Shaping a Minibinder Against a Putative Restriction Endonuclease Domain

The starting design was a 90-residue minibinder that laid two helices against its target, a putative restriction endonuclease domain-containing protein from Cytophagales. Every structure and outcome I describe was computed, and none was measured.

Target sequence: MESVIEQLSEYELERGKPVPDTIHGIVQTNIAGELFIRYRSVYRIMSEVTLDTQPVGTTPDVLVYPTFEPDFQNRSARRSDPPLLTIEIQSPSQSLEVMVEKTAIYFHFGVKSCWVVLPSIKAVIVYTAPDTYRFFHDKDLLTDENAGIELPVDLLFA

Starting binder sequence: QEKDKDEKDAEEFRKMMEESRKEFAEKIEEQFEEYHKNRREFRKKAGDGDSDDGSRKAKKFRREFREKIAELILKFDEEMKKAEEEARRQ

Predicted complex (target, then binder):
Amino acid sequence: MESVIEQLSEYELERGKPVPDTIHGIVQTNIAGELFIRYRSVYRIMSEVTLDTQPVGTTPDVLVYPTFEPDFQNRSARRSDPPLLTIEIQSPSQSLEVMVEKTAIYFHFGVKSCWVVLPSIKAVIVYTAPDTYRFFHDKDLLTDENAGIELPVDLLFA
Amino acid sequence: QEKDKDEKDAEEFRKMMEESRKEFAEKIEEQFEEYHKNRREFRKKAGDGDSDDGSRKAKKFRREFREKIAELILKFDEEMKKAEEEARRQ
Repeated sequence: MESVIEQLSEYELERGKPVPDTIHGIVQTNIAGELFIRYRSVYRIMSEVTLDTQPVGTTPDVLVYPTFEPDFQNRSARRSDPPLLTIEIQSPSQSLEVMVEKTAIYFHFGVKSCWVVLPSIKAVIVYTAPDTYRFFHDKDLLTDENAGIELPVDLLFA
Repeated sequence: QEKDKDEKDAEEFRKMMEESRKEFAEKIEEQFEEYHKNRREFRKKAGDGDSDDGSRKAKKFRREFREKIAELILKFDEEMKKAEEEARRQ
């Protein structure tokens, strides 16, 4: 039996790839920055690193790993080990439904939490398991129990 | 006294815009919950039935969800533009 995510073609997934704009860049920087400021002692925050996900590789906007000392003599183009958390920020050309379907790819890869960020309504959907999520917006305190992260939603869209 | 009124008017406008955004986010959340409910049903049925038929129904459902969300976002954008334009005329 094939999963719902296997019903999406590689072409459909690639056509849903974000087209960055000013808002996407601001929100991505705010998220990575707030995570770095608050959690850099325990987490390694990365941007735009490609994962060896199946059926196609993915490049999340922001990735969170347990901290590690970088080895500047051993540089990898891609990672085959899952991050703790992936964060995807919606661009105007990207459909929400494709972003939601992509969370199945991340969970299958071994990611523990996936955030889907919606700048147009200043909201964040935090998945802590397949189809298990919380919706944060407005003045909410975003909480991710798998990652142990708390962030005021207002700061992400400042 | 007139300055205090202007500041109060600006504060009320901000609160109205925040409330409108909150109501819209709640509408999106409702569609999102319905989408996930139906995804769970499709997965159960796909385990029992023809994968070709299940694939077509899942694809149709995803398209309908995408169209509903796009419609809501367009309506919200129009409402925000009208409110902003009205405030600028004052």

The binder's first helix ran across the target's strands, from His137 and Phe135 to Tyr133 and Tyr127, and reached Asp131 in a loop. Its second helix rested against a target helix carrying Leu96, Glu97 and Glu101. Each variant carried substitutions in the binder and was compared with the reference, the best design so far, which at first was the starting design.

We begin in the first helix, with arginine in place of Lys22 and serine in place of Ala25. Both original residues leaned on the target's His137. The pair was predicted to make the binder less sticky toward the target. No reliable pose emerged, so there were no contacts to explain the loss, although serine is more polar than alanine and less favorable in a helix.

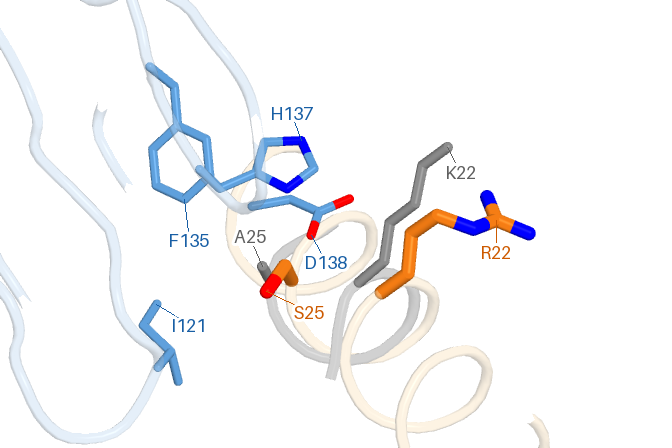
Serine in place of Ala25 and arginine in place of Lys22 near the target's Phe135, His137 and Asp138, with old side chains gray, new ones orange and target residues blue. Dashes in these pictures mark polar contacts in a single prediction; some don't hold up in repeat predictions, and the text doesn't count them.

Next came glutamate in place of Ala25, against the target's His137, and tyrosine in place of Ala58, a second-helix residue with no lasting target contact. The modelled complex seemed more loosely bound, and its arrangement was uncertain. A long, charged side chain may have fitted poorly where alanine sat, but the tyrosine could also have been responsible.

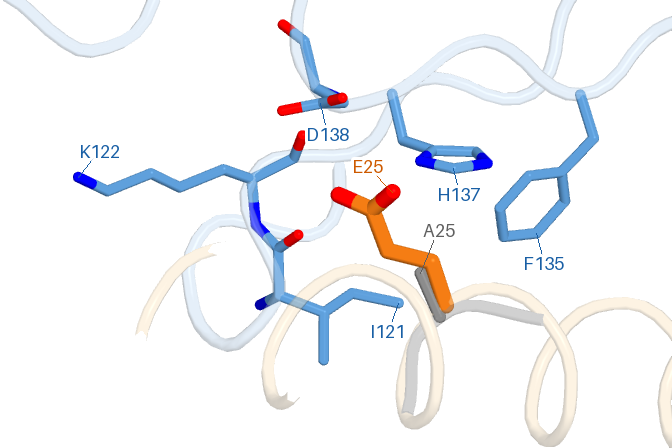
Glutamate in place of Ala25, overlaid on the reference pose near the target's Phe135 and His137.

Another variant had threonine in place of Glu18, which grazed the target's Lys139, and glutamine in place of Arg66, which touched the target's Ser95 and formed a salt bridge with Glu97. Predicted affinity slipped. The binder could not be placed with certainty, but neutral glutamine cannot form that salt bridge, which may have mattered.

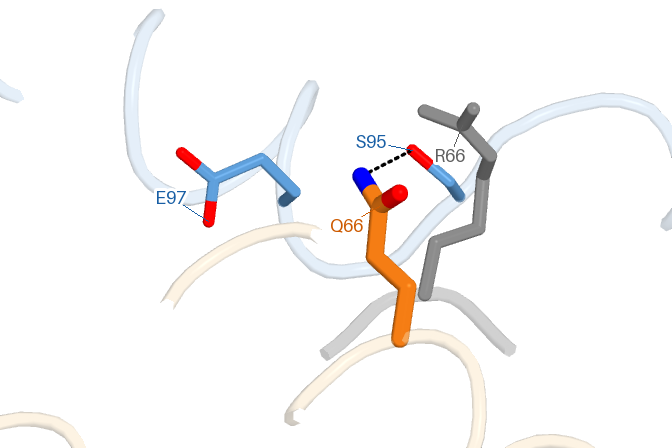
Glutamine in place of Arg66, with the target's Ser95 and Glu97.

Then came glutamate in place of both Ala58, clear of the target, and Arg66, the partner of the target's Glu97. Against the reference, this lowered computed affinity and left the pose unresolved. Plausibly, the added negative charge was unwelcome opposite an acidic target helix.

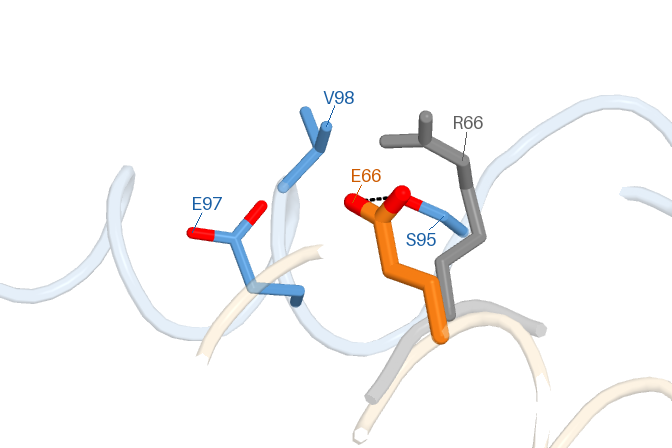
Glutamate in place of Arg66, with the target's Ser95, Glu97 and Val98.

Now take arginine in place of Lys22, beside the target's His137, together with leucine in place of Phe32. That phenylalanine sat among the target's Leu96, Val100, Ile125, Tyr127 and Tyr133. According to the model, the pair likely enhanced binding by a large margin, and this variant became the reference.

The binder shifted. Arg22 met the target's Asp138, while Leu32 nestled against Ile125 and Tyr133. Binder Ala25 reached the target's Phe135, Glu33 gained a backbone hydrogen bond to Tyr133, and Arg39 pressed against Asp131, though Arg66 left Ser95. Perhaps the smaller leucine let the helix settle better onto the strands. Arg22 had already appeared in a losing pair, so it was no guarantee of a gain, but neither substitution was tested alone.

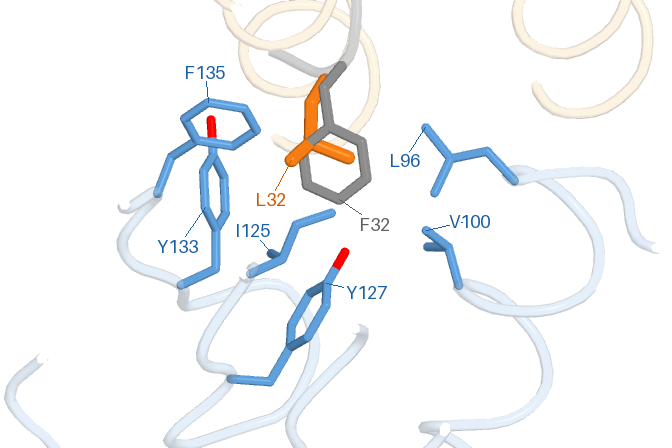
Leucine in place of Phe32, among the target's Leu96, Val100, Ile125, Tyr127, Tyr133 and Phe135.

On that background came tryptophan in place of Phe24, which rested on the target's Ile121, and tyrosine in place of Arg39, which bridged to the target's Glu101 and Asp131. My read of the prediction was a large loss in affinity. Neither new ring held a steady contact, and the binder's His36 and Arg40 lost their hydrogen bonds to Asp131. Tyrosine lacks the charge that suits those acids, and tryptophan may have been too bulky for its spot.

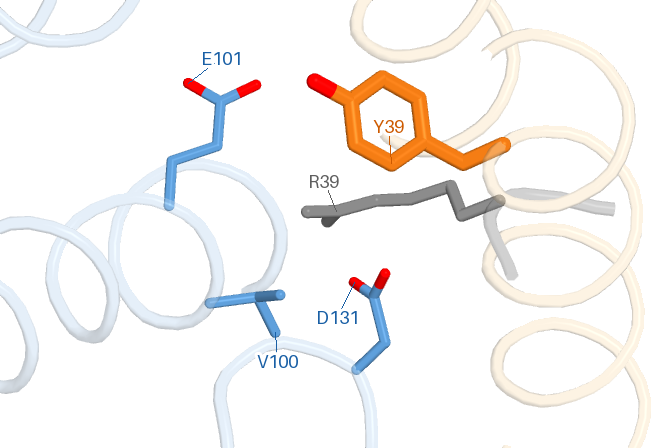
Tyrosine in place of Arg39, with the target's Val100, Glu101 and Asp131.

The next variant put leucine in place of Ile28, another neighbor of the target's Ile121, and phenylalanine in place of His36. That histidine lay against the target's Tyr133 and hydrogen bonded to Tyr127 and Asp131. The binder was predicted to be far less sticky, with no dependable pose. Phenylalanine keeps a ring but cannot make those hydrogen bonds, a possible cause, though leucine's different branching may also have counted.

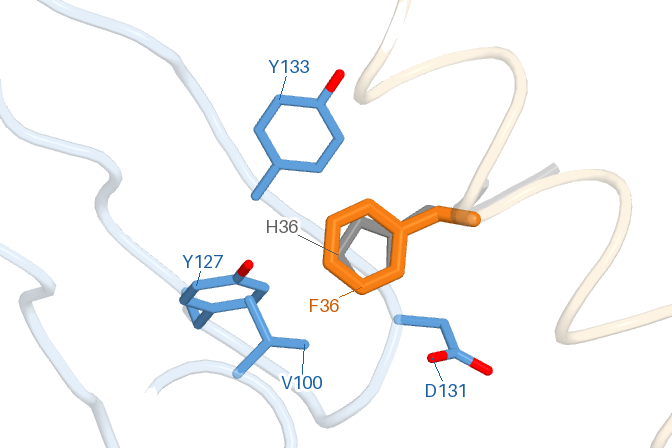
Phenylalanine in place of His36, with the target's Tyr127, Asp131 and Tyr133.

Consider aspartate in place of Glu29, which lay on the target's Phe135, and glutamate in place of Ile73, a second-helix residue with no regular target partner. The modelled complex seemed more tightly bound, and this became the new reference.

Asp29 kept the Phe135 contact and hydrogen bonded to the target's Tyr133, through both side chain and backbone, while Glu73 only brushed the target's Gln90. The pose moved, bringing binder Leu32 against Phe135, Phe65 against Val100, and Arg62 into a salt bridge with the target's Glu12. The shorter acid may have suited a close approach to the strand, although the credit belongs to the pair.

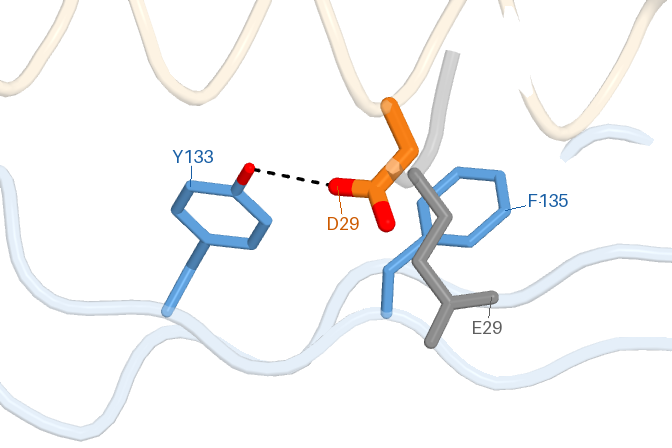
Aspartate in place of Glu29, with the target's Tyr133 and Phe135.

From there came methionine in place of Arg22, now salt-bridged to the target's Asp138, and proline in place of Ile28, against the target's Ile121. Predicted affinity fell sharply, and the model found no convincing placement. Proline lacks the backbone hydrogen that a helix needs, so I suspect it disturbed the first helix.

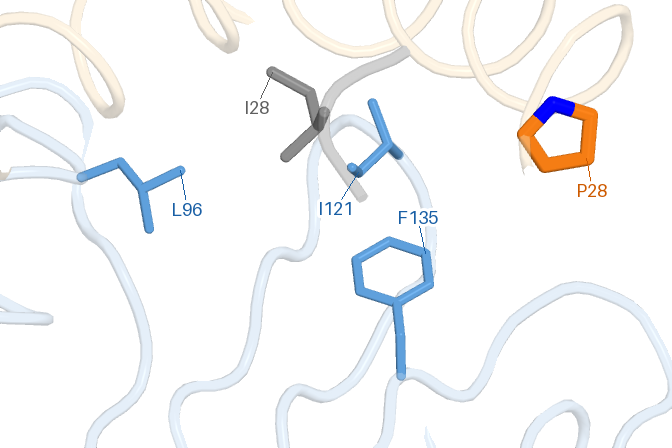
Proline in place of Ile28, overlaid on the reference pose near the target's Leu96, Ile121 and Phe135.

In the second helix, a variant had proline in place of Arg62 and tyrosine in place of Arg66. Arg62 had bridged to the target's Glu12 and Glu97 and touched Glu101, while Arg66 lay against Glu97. Relative to the reference, this greatly lowered computed affinity. Tyr66 still touched Glu97, but Pro62 had no stable partner, and in the shifted pose binder Tyr35 and Arg39 lost their bonds to Glu101, while Phe65 left Glu97. Removing positive charge and straining the helix probably both hurt.

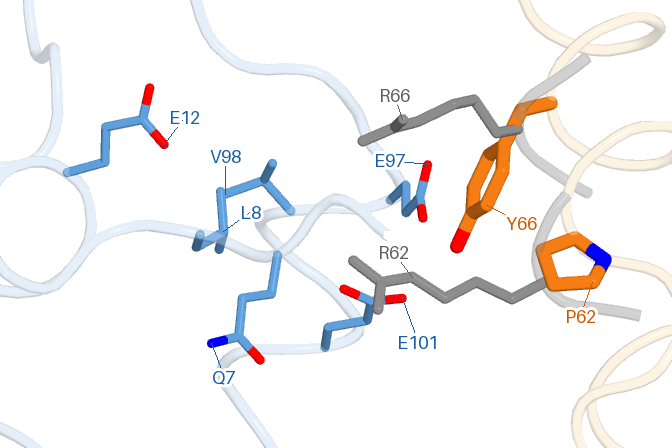
Proline in place of Arg62 and tyrosine in place of Arg66, with the target's Glu12, Glu97 and Glu101.

Then there was glutamine in place of Arg43, a first-helix salt-bridge partner of the target's Asp131, and glutamate in place of Asp50, a loop residue skimming the target's Met1. The model said this likely had little effect on binding, so the reference stayed. Gln43 only grazed Asp131, and Glu50 made no consistent contact. The salt bridge was apparently dispensable, perhaps because other binder residues still held Asp131.

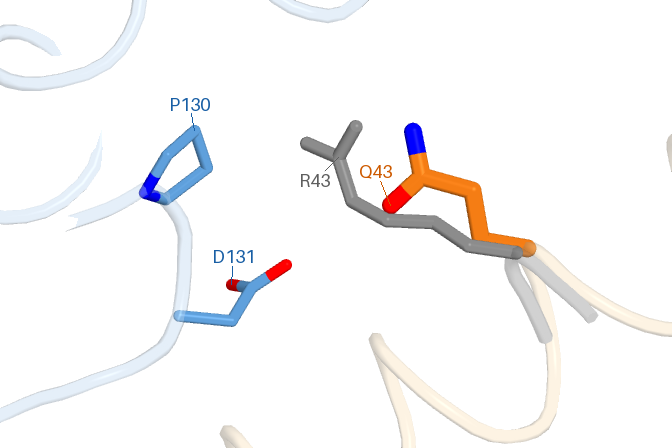
Glutamine in place of Arg43, with the target's Pro130 and Asp131.

Next was aspartate in place of Phe24, on the target's Ile121, with leucine in place of His36, the hydrogen-bond partner of the target's Tyr127 and Asp131. I read the prediction as a large drop in affinity. No trustworthy pose remained, but the chemistry suggests two mismatches: a charge facing a hydrophobic residue, and a hydrocarbon facing polar groups.

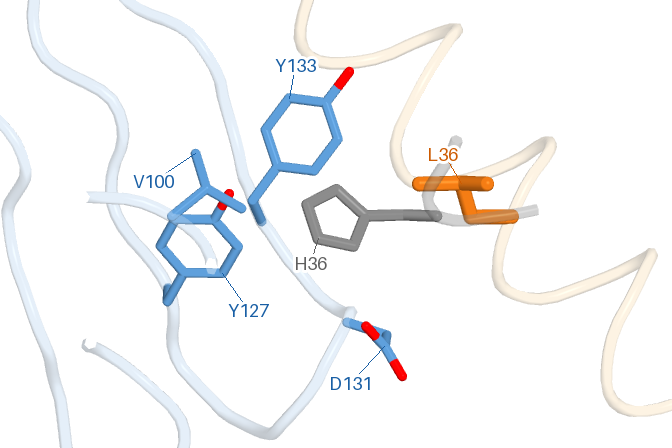
Leucine in place of His36, overlaid on the reference pose with the target's Tyr127, Asp131 and Tyr133.

Another pairing was alanine in place of Glu33, which had a backbone hydrogen bond with the target's Tyr133, and lysine in place of Ser55, off the interface in the second helix. The binder was predicted to be about as sticky as before, and neither change was kept. Ala33 preserved the bond, which evidently did not need the glutamate side chain, and Lys55 found no lasting partner.

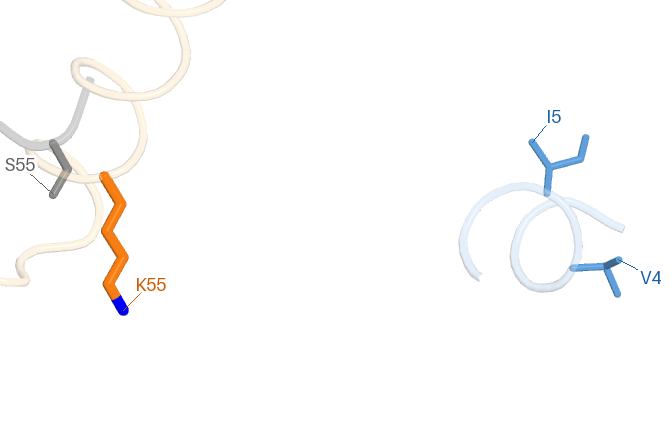
Lysine in place of Ser55, with the target's Val4 and Ile5.

Now consider alanine in place of Phe24, over the target's Ile121, and methionine in place of Phe65, which lay against the target's Glu97 and Val100. The computed complex seemed much more loosely bound. Ala24 scarcely reached Ile121, Met65 held no steady contact, and as the binder shifted, its Arg62 let go of the target's Glu12 and Glu101. The rings had probably supplied packing surface that these replacements could not.

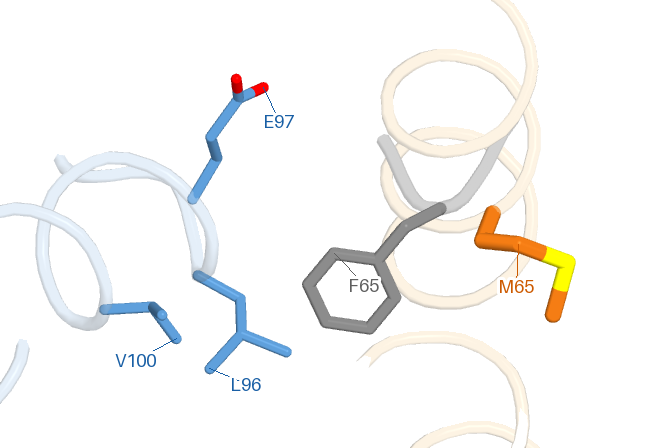
Methionine in place of Phe65, with the target's Leu96, Glu97 and Val100.

A further variant put glutamate in place of Arg22 and phenylalanine in place of Arg43, whose salt bridges ran to the target's Asp138 and Asp131, respectively. Predicted affinity was essentially preserved, and the reference stood. Glu22 sat near the like-charged Asp138 but hydrogen bonded to the target's His137, and Phe43 made no persistent contact. Binder Ala25 lost His137, and Arg39 lost its bridge to Glu101. The new hydrogen bond may have compensated, or these outer salt bridges may have contributed little.

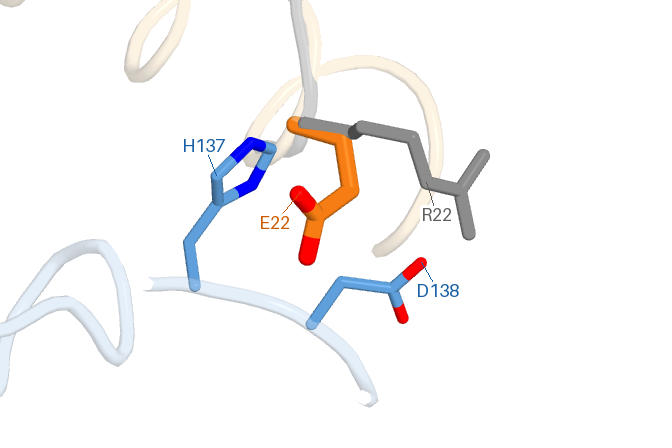
Glutamate in place of Arg22, with the target's His137 and Asp138.

Leucine in place of His36, the partner of the target's Tyr127 and Asp131, was also paired with tryptophan in place of Ile69, which touched the target's Leu96. This put computed affinity far below the reference. Leu36 lay against the target's Tyr127 and Tyr133 without hydrogen bonds, and Trp69 still met Leu96. Packing rearranged: binder Ile28 gained Phe135, Leu32 traded Phe135 for Val100, Arg39 leaned from Asp131 toward Glu101, and Phe24 left Ile121. Hydrophobic contact seemed a poor replacement for histidine's polar bonds, though tryptophan's bulk may have contributed.

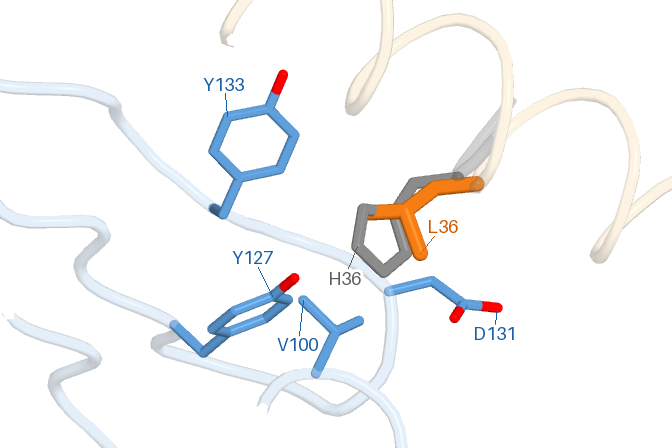
Leucine in place of His36, with the target's Val100, Tyr127, Asp131 and Tyr133.

Then came glycine in place of Ile28, against the target's Ile121, and isoleucine in place of Arg66, against the target's Glu97. By the model's account, these likely diminished binding severely, and the pose was undetermined. Glycine offers no side chain and loosens helices, while isoleucine is a poor partner for an acid, so either could have been at fault.

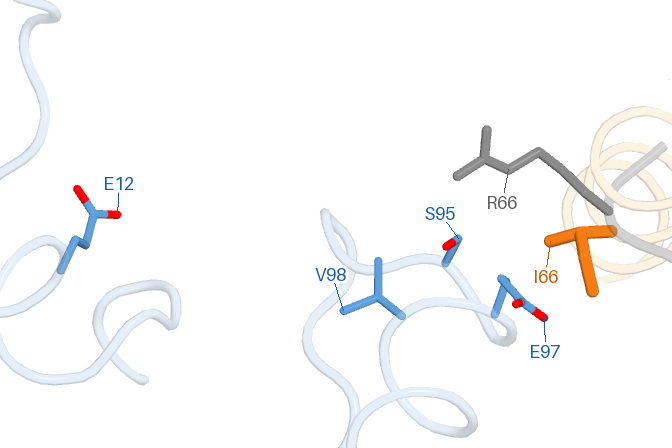
Isoleucine in place of Arg66, with the target's Ser95, Glu97 and Val98.

The best design overall therefore carried arginine in place of Lys22, aspartate in place of Glu29, leucine in place of Phe32 and glutamate in place of Ile73. It was predicted to bind far better than the starting design, with a confidently modelled interface.

Final binder sequence: QEKDKDEKDAEEFRKMMEESRREFAEKIDEQLEEYHKNRREFRKKAGDGDSDDGSRKAKKFRREFREKIAELELKFDEEMKKAEEEARRQ

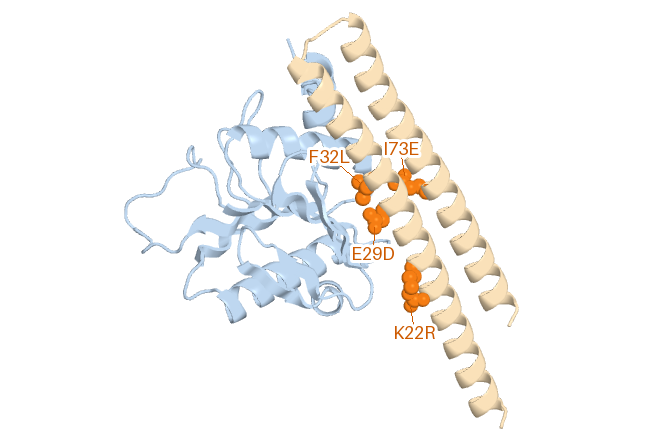
The whole final complex, with the target pale blue, the binder pale orange and the side chains that differ from the start as orange spheres.

So what does this target want? Bearing in mind that every substitution came with a partner, the predictions favored a first helix fitted closely to the target's strands. On the binder, that meant hydrophobic Phe24 and Ile28 against Ile121, a small Ala25 by Phe135 and His137, a short Asp29 bonding to Tyr133, and a medium-sized Leu32 against Ile125, Tyr133 and Phe135. They favored His36 for its hydrogen bonds to the target's Tyr127 and Asp131, with Arg39 reaching Asp131 and Glu101.

On the second helix, they favored Arg62 and Arg66 facing the target's acidic patch around Glu97, with Phe65 and Ile69 covering the target's Val100 and Leu96. Binder positions 22, 33, 43, 50 and 55 appeared tolerant of change. What the predictions argued against was proline or glycine in the contacting helices, a nonpolar residue at 36, swapping out the phenylalanines at 24 and 65, and removing positive charge opposite the target's acidic helix.